Nanobody variants against a putative YdaS/YdaT antitoxin

The target is a putative antitoxin of the YdaS/YdaT family from Giesbergeria, possibly a single domain of it.

Target sequence: MNPIPIEARRELAKKSGIGDDYLYQVLTRRKPASLELCINLERESQRAITCEDLRPDIDWAYLRGTAKATTTEQGAGHA

Starting nanobody, numbered sequentially along the chain: QVQLQESGGGLVQPGGSLRLSCAASGRISSDDPMSWFRQAPGKEREFVAVALWNRGRTFYADSVQGRFTVSRDDAKNTVYLQMNSLKPEDTAVYYCAIPKEYTYYGYEYYWGQGTQVTVSS

Predicted structure:
Amino acid sequence: MNPIPIEARRELAKKSGIGDDYLYQVLTRRKPASLELCINLERESQRAITCEDLRPDIDWAYLRGTAKATTTEQGAGHA
Amino acid sequence: QVQLQESGGGLVQPGGSLRLSCAASGRISSDDPMSWFRQAPGKEREFVAVALWNRGRTFYADSVQGRFTVSRDDAKNTVYLQMNSLKPEDTAVYYCAIPKEYTYYGYEYYWGQGTQVTVSS
Repeated sequence: MNPIPIEARRELAKKSGIGDDYLYQVLTRRKPASLELCINLERESQRAITCEDLRPDIDWAYLRGTAKATTTEQGAGHA
Repeated sequence: QVQLQESGGGLVQPGGSLRLSCAASGRISSDDPMSWFRQAPGKEREFVAVALWNRGRTFYADSVQGRFTVSRDDAKNTVYLQMNSLKPEDTAVYYCAIPKEYTYYGYEYYWGQGTQVTVSS
């Protein structure tokens, strides 16, 4: 993942209530982000950084309901 | 080298809107973030917004979130800043910037010459 500008990283860290150095370690995958942190970072960055960017090992498409047809069947006709 | 030219600044009343443009020329990648900074008289230059390398990904300083929108046109190497609901505290020279060198210590930037935005009654 390409690093974001340091000033944007510092602002995002402030918005997310975490240290700037810790955020750098998370963005460079030196430390894993918790799932809650992934969600907070996506929210506070207004999706500039996504959960998929932070934890590609998690099936976010399933959680979002956006999984491709080959992995998730969309239900229809529930009353 | 990279050259940046901002335009679109001016005088506007509080609550008004302006749209800034920054045209970039030279060696530019669509992967380079394109940023806006501003500097008010007697203050340090501060970050405003960035359009990241992935289309549709943007990030804003808290002071402008919800009022400003940054966008980019990679075909034209141009970044835009739509500024709505302007306040007197938005008065500043606005600069666009593209990273010159990436390090985890920080970035050196190519800077434009700036465009003045004045929000006053």

All the structures and outcomes we discuss come from computer prediction, and none from experiment.

We begin with lysine in place of the nanobody's Arg57 and tryptophan in place of its Tyr107. This variant is predicted to bind more weakly than the start. Arg57, in CDR2, forms a salt bridge with target Asp53, rests against target Ala48 and hydrogen-bonds to its backbone. Tyr107, in CDR3, hydrogen-bonds to the backbone of target Pro3. Lysine keeps the charge but has less reach, which may matter, though the variant has no reliable pose to inspect.

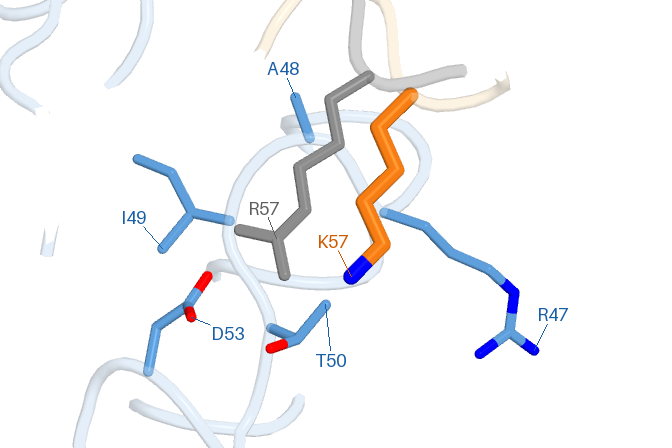
Lysine in place of binder Arg57 near target Ala48 and Asp53, with the old side chain gray, the new one orange and the target blue. Dashes in these pictures mark polar contacts in a single prediction; the text follows the consensus of the predictions, so the two can differ.

Next come tyrosine in place of Leu52 and threonine in place of Tyr107, and predicted binding is weaker. Leu52, in CDR2, lies against target Ile4 and Ala48. A ring might crowd that spot, and threonine may be too short to reach target Pro3, but the complex is too uncertain to tell.

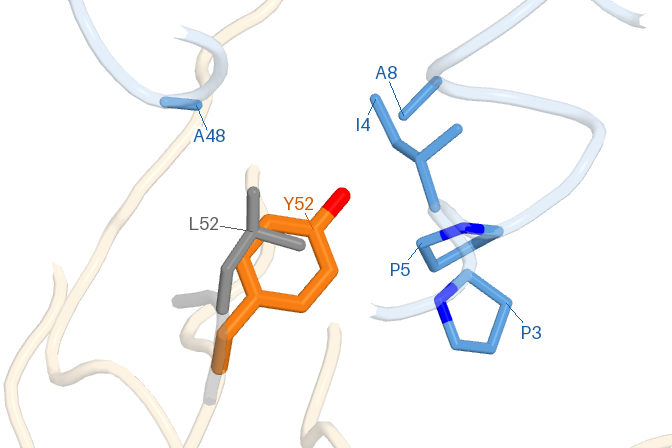
Tyrosine in place of binder Leu52, with target Ile4, Pro5 and Ala48.

With methionine in place of Val50, histidine in place of Arg57 and glutamate in place of Tyr105, the nanobody is predicted to bind more weakly. Val50 sits against target Pro5, while Tyr105 only grazes target Ile6. No dependable placement emerges. Histidine, short and mostly neutral, is probably a poor partner for target Asp53.

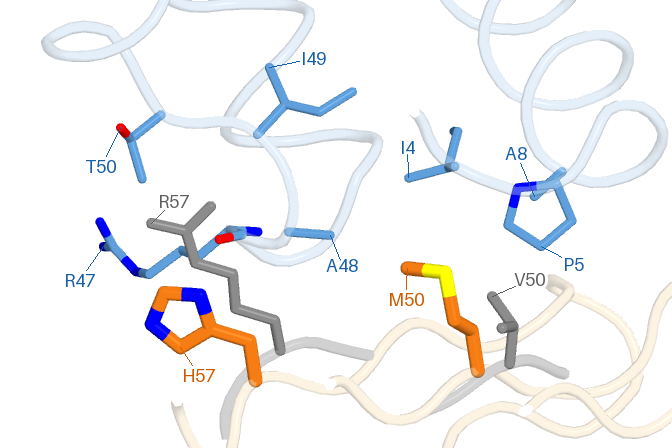
Histidine in place of binder Arg57 and methionine in place of Val50, with target Pro5, Arg47 and Ala48.

Glutamate in place of Pro33, together with valine in place of Leu52, also weakens predicted binding. Pro33, in CDR1, rests on target Pro5, so these edits bring a charge to one nonpolar contact and shorten the side chain at another. Either could hurt, and the model cannot settle on a pose.

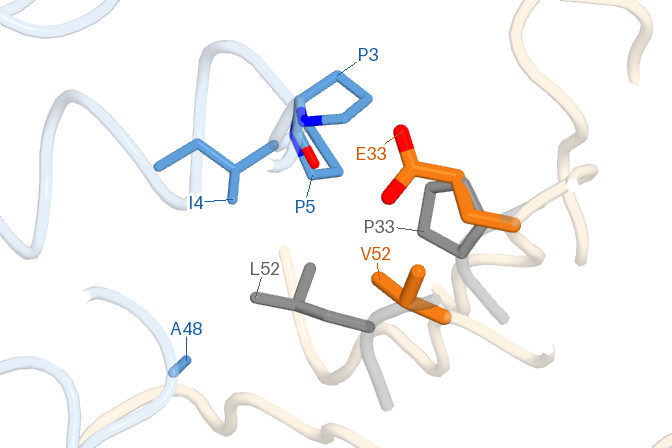
Glutamate in place of binder Pro33 and valine in place of Leu52, with target Ile4, Pro5 and Ala48.

Now take tyrosine in place of Thr58, glycine in place of Thr103 and proline in place of Tyr104. This variant is predicted to bind more tightly. Pro104 keeps the tyrosine's contact with target Tyr24 and adds a backbone hydrogen bond to target Arg9. Gly103 now brushes those same residues, while position 58 stays marginal. Flexible glycine beside rigid proline may help CDR3 turn against the target, though the credit is shared. This becomes the parent sequence, the one we build on.

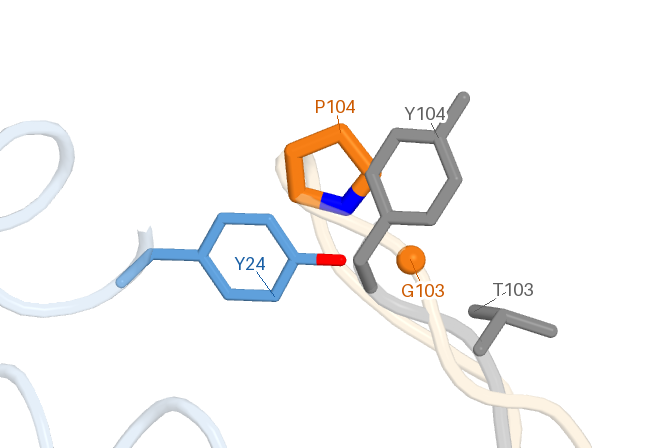
Proline in place of binder Tyr104 and glycine in place of Thr103, with target Tyr24.

On that parent, we put tyrosine in place of Leu52 and asparagine in place of Tyr105. The variant is expected to bind more weakly. Tyr105 has only a faint contact with target Ile6 to lose, and tyrosine at 52 again comes without a trustworthy pose, so suspicion falls on disturbed packing near target Ile4.

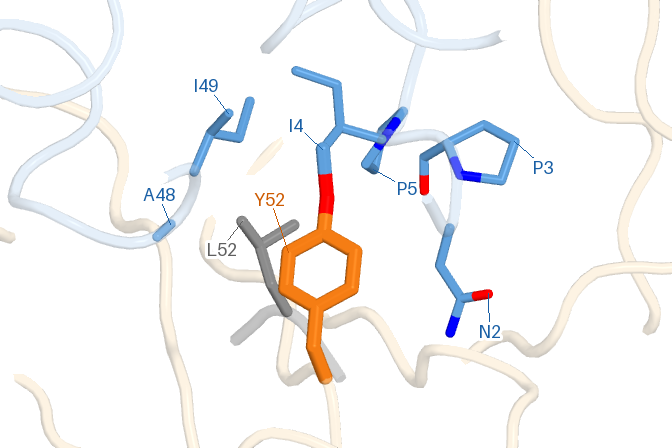
Tyrosine in place of binder Leu52, with target Pro3, Ile4 and Ala48.

Serine in place of Asp31 and tyrosine in place of Arg57 give weaker predicted binding. The new pose is unresolved. Asp31 merely skims target Asn2, so the likelier cost is at 57, where an uncharged ring cannot make the salt bridge to target Asp53.

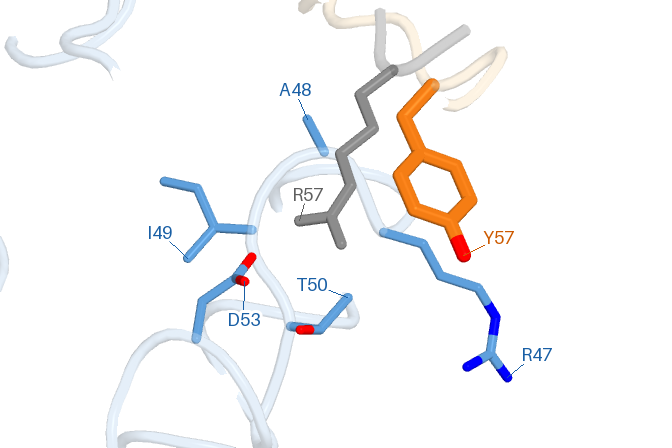
Tyrosine in place of binder Arg57, with target Ala48, Thr50 and Asp53.

Consider leucine in place of Tyr102 and histidine in place of Tyr109, both in CDR3. The nanobody is predicted to bind far more tightly. Where Tyr102 lay only on target Pro3, leucine covers Pro3, Ile4 and Pro5, and the binder's Pro99 also comes to rest on target Pro5. His109 gives up the tyrosine's packing on target Pro5 and Glu7 but keeps a hydrogen bond to Glu7. A branched aliphatic side chain seems to fit this nonpolar stretch better than a flat ring. Both edits join the parent sequence.

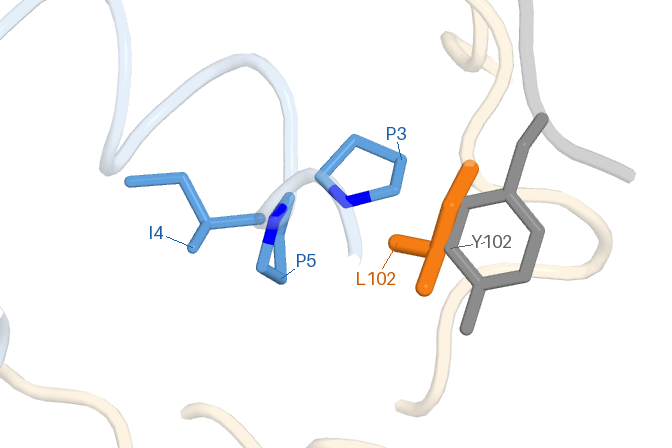
Leucine in place of binder Tyr102, with target Pro3, Ile4 and Pro5.

With asparagine in place of Gly103 and phenylalanine in place of His109, predicted binding is far weaker. We have no credible pose, but phenylalanine cannot hydrogen-bond to target Glu7 as histidine and tyrosine do. A side chain at 103 might also disturb the loop near target Arg9 and Tyr24.

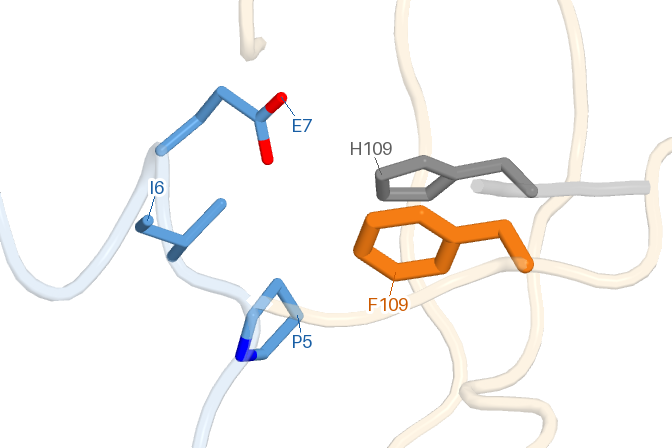
Phenylalanine in place of binder His109, with target Pro5, Ile6 and Glu7.

The next variant has lysine in place of Arg57, alanine in place of Gly106 and phenylalanine in place of Tyr107, and is predicted to bind more weakly. Lys57 still lies on target Ala48, but its hydrogen bond moves to the backbone of target Arg47, and the salt bridge to Asp53 disappears. Ala106, like glycine, just grazes target Ile6. Phe107 keeps contact with target Ile6 and adds Arg10, and binder Tyr105 gains a hydrogen bond to target Asp21. The lost bridge plausibly outweighs these gains, suggesting that charge alone is insufficient at 57.

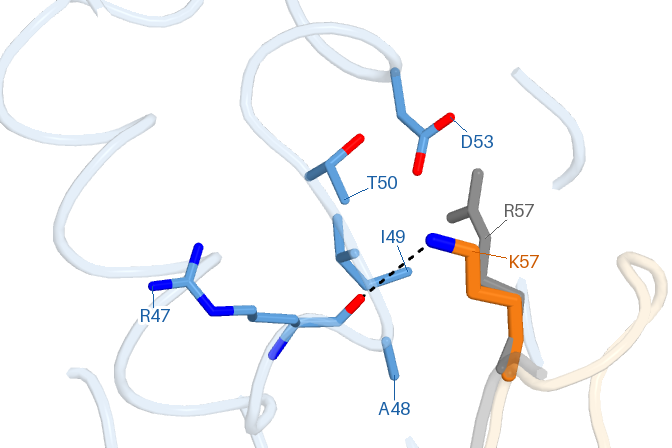
Lysine in place of binder Arg57, with target Arg47, Ala48 and Asp53.

Histidine in place of Arg57 with alanine in place of Phe59 is predicted to bind far more weakly. Phe59, in CDR2, spreads across target Ala8, Glu11, Leu12, Lys15 and Ser45, a surface that a methyl group could hardly cover. The arginine's salt bridge is presumably lost too, although the pose is undetermined.

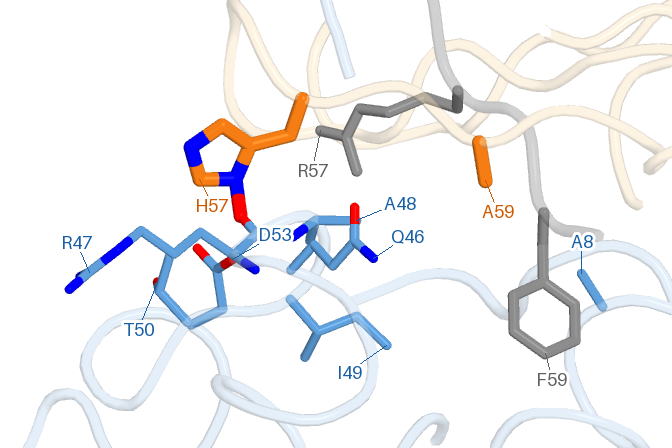
Alanine in place of binder Phe59 and histidine in place of Arg57, with target Ala8, Ala48 and Asp53.

We then try arginine in place of Leu52, glutamate in place of Tyr58 and tryptophan in place of Phe59. Predicted binding weakens sharply, and no convincing complex emerges. Tyr58 is peripheral, but arginine brings a charge to the contact with target Ile4, and tryptophan may be too large for the phenylalanine's site.

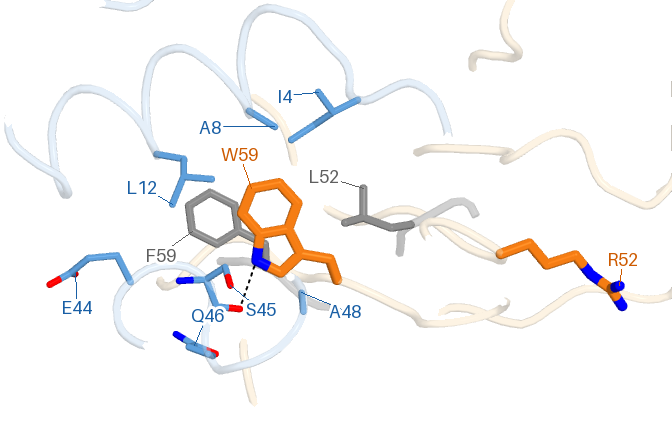
Tryptophan in place of binder Phe59 and arginine in place of Leu52, with target Ile4, Ala8, Leu12 and Ser45.

Threonine in place of Asp31 and serine in place of Gly106 yield a variant predicted to bind more tightly. Position 31 has no lasting target contact before or after, and 106 still only skims target Ile6. Binder Tyr105 gains a hydrogen bond to target Asp21, perhaps through a shift in the loop, but the edited residues' own contacts don't explain the result. We carry both edits into the parent sequence.

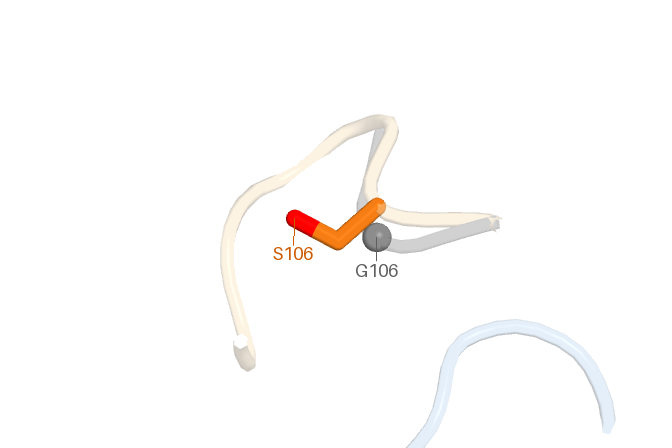
Serine in place of binder Gly106, with no target residue near enough to draw.

Now we have glycine in place of Arg55, tyrosine in place of Leu102 and tyrosine in place of Pro104. The variant is predicted to bind far more weakly. Position 55 stays clear of the target. Tyr102 retains target Pro3 but loses Ile4 and Pro5. Tyr104 keeps its backbone bond to target Arg9, adds one to Tyr24 and extends its packing to Arg9 and Asp21, and binder Leu52 regains target Ala48. However, the binder's Tyr105 and His109 lose their hydrogen bonds to target Asp21 and Glu7, and its Phe47 leaves target Glu11. The gains at 104 apparently cannot offset these losses.

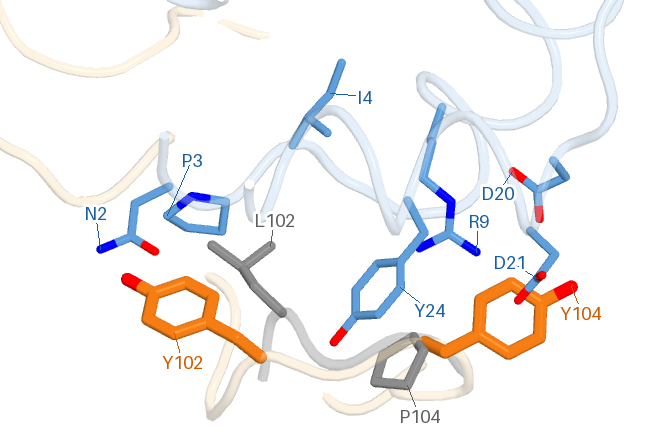
Tyrosines in place of binder Pro104 and Leu102, with target Pro3, Ile4, Arg9, Asp21 and Tyr24.

Methionine in place of Arg57 and leucine in place of Phe59 make predicted binding much weaker. Met57 touches target Ser45 and Ala48 but offers neither salt bridge nor hydrogen bond, and Leu59 keeps the ring's contacts except target Ser45. Binder Tyr60 gains a backbone bond to target Lys15 as Gln65 loses its bond there, and binder Trp53 leaves target Met1 and Ile4. Nonpolar bulk seems a poor substitute for the arginine's polar grip.

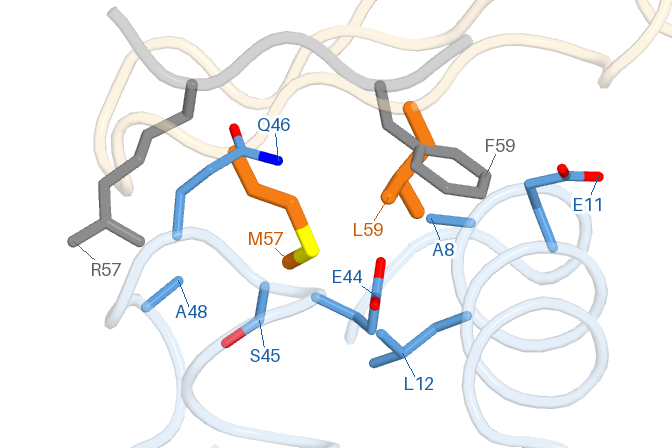
Leucine in place of binder Phe59 and methionine in place of Arg57, with the old binder laid onto the new pose near target Ala8, Leu12, Ser45 and Ala48.

With threonine in place of Val50 and asparagine in place of Leu52, the nanobody is expected to bind far more weakly. Both edits keep roughly the original size while bringing polar groups to the contacts with target Pro5 and Ile4. Shedding water there would probably be costly, though no firm pose confirms this.

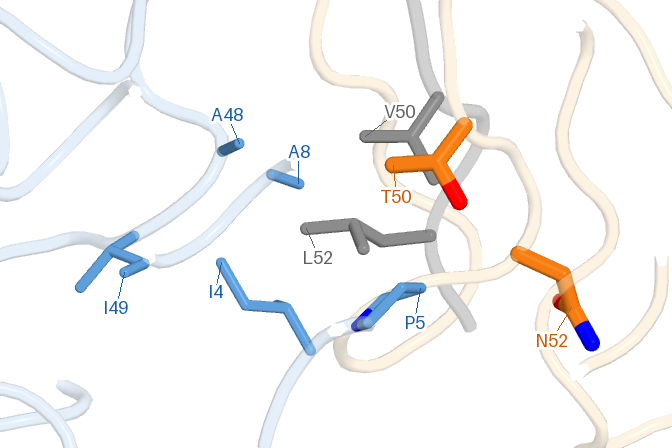
Asparagine in place of binder Leu52 and threonine in place of Val50, with target Ile4, Pro5 and Ala48.

Another variant carries isoleucine in place of Tyr58, methionine in place of Phe59 and serine in place of Gly103. Its predicted binding is far weaker. Met59 keeps target Ala8 and Ser45 and reaches Ala48, but abandons Glu11, Leu12 and Lys15. Ile58 remains marginal, and Ser103 loses the glycine's faint contacts. Binder Phe47 also leaves target Glu7 and Glu11, and Trp53 leaves target Met1. The phenylalanine ring may help seat its neighbours against this helix.

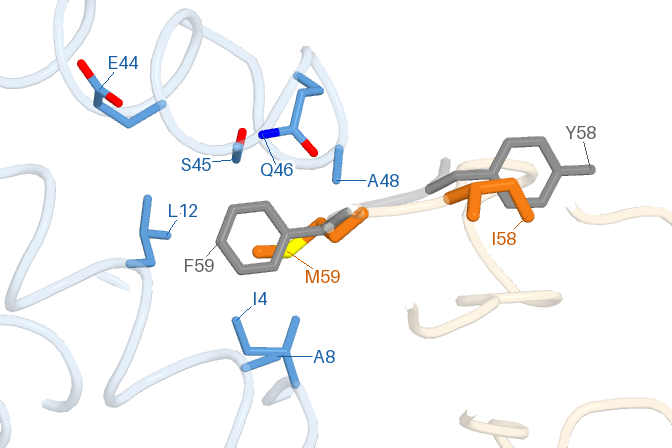
Methionine in place of binder Phe59 and isoleucine in place of Tyr58, with target Ala8, Leu12, Ser45 and Ala48.

Tyrosine in place of Pro104 and tyrosine in place of His109 are together predicted to weaken binding. Tyr109 keeps the hydrogen bond to target Glu7 and adds packing there. Tyr104 keeps the proline's contacts and also lies against target Arg9 and Asp21, while binder Tyr105 again loses its bond to Asp21. The ring at 104 may displace its neighbour, so extra contact need not mean a better fit.

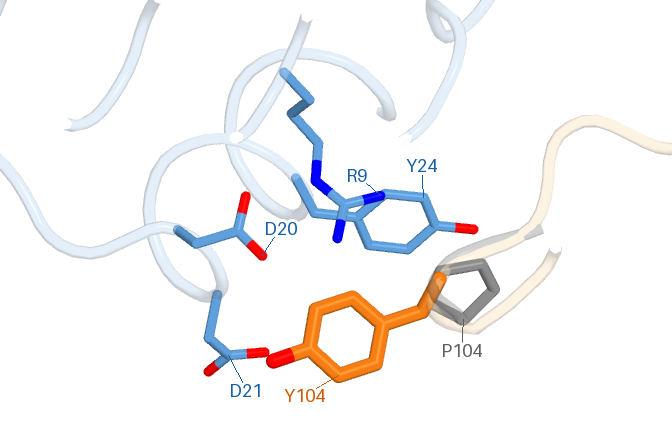
Tyrosine in place of binder Pro104, with target Arg9, Asp21 and Tyr24.

Tryptophan in place of Pro99 with phenylalanine in place of Pro104 is predicted to bind far more weakly. Trp99 extends from target Pro5 to Pro3 and Ile4, the very contacts that binder Leu102 now loses, so it seems to displace the leucine. Phe104 keeps target Tyr24 and reaches Arg30 but loses the backbone bond to Arg9. Binder Glu101 picks up target Pro3, while Phe47 loses target Glu11.

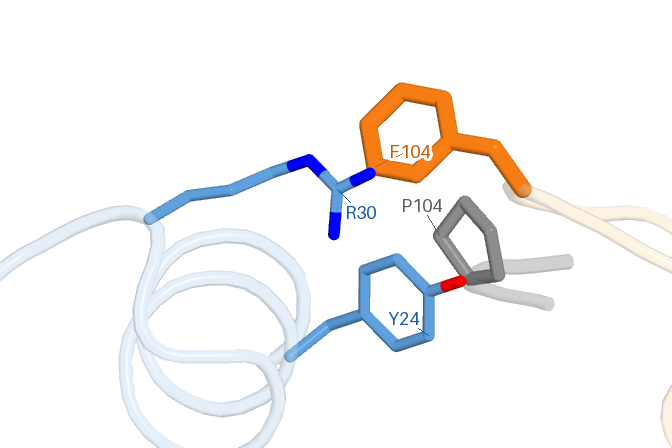
Phenylalanine in place of binder Pro104, with the old binder laid onto the new pose near target Tyr24 and Arg30.

The best design overall is the parent sequence carrying Thr31, Tyr58, Leu102, Gly103, Pro104, Ser106 and His109. It has a confidently modelled interface and is predicted to bind far more tightly than the start.

Final sequence: QVQLQESGGGLVQPGGSLRLSCAASGRISSTDPMSWFRQAPGKEREFVAVALWNRGRYFYADSVQGRFTVSRDDAKNTVYLQMNSLKPEDTAVYYCAIPKELGPYSYEHYWGQGTQVTVSS

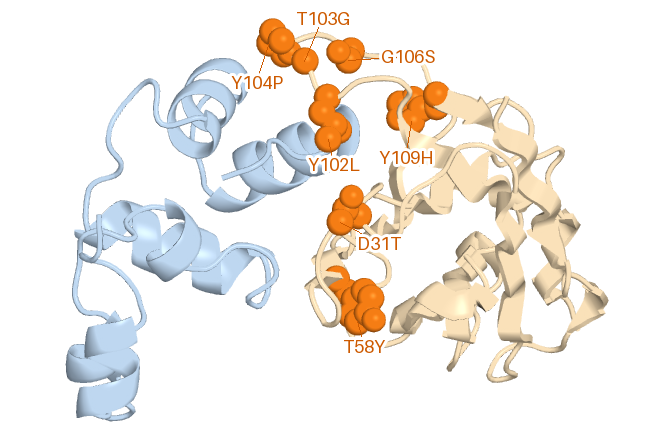
The final complex, with the target pale blue, the binder pale orange and side chains that differ from the start as orange spheres.

So what does this target want? Since the edits always come in groups, each preference is an inference. The predictions favor compact nonpolar side chains around target Pro3, Ile4 and Pro5, supplied by the binder's Pro33, Val50, Leu52, Pro99 and Leu102, with Trp53 alongside. They favor arginine at binder position 57, reaching both target Asp53 and the Ala48 backbone, and phenylalanine at 59, spanning the helix from target Ala8 to Lys15. The framework's Phe37, Phe47, Asp62 and Gln65 also meet that helix, though no variant tests them.

In CDR3, the predictions favor Gly103 and Pro104 beside target Arg9 and Tyr24, and hydrogen-bonding side chains elsewhere: Tyr105 for target Asp21, Tyr107 for target Arg10 and His109 for target Glu7. They disfavor polar or charged groups at binder positions 33, 50 and 52, any tested replacement of Leu52, Arg57 or Phe59, and large rings at 99, 102 and 104, which can cover less of the target or gain contacts at a neighbour's expense.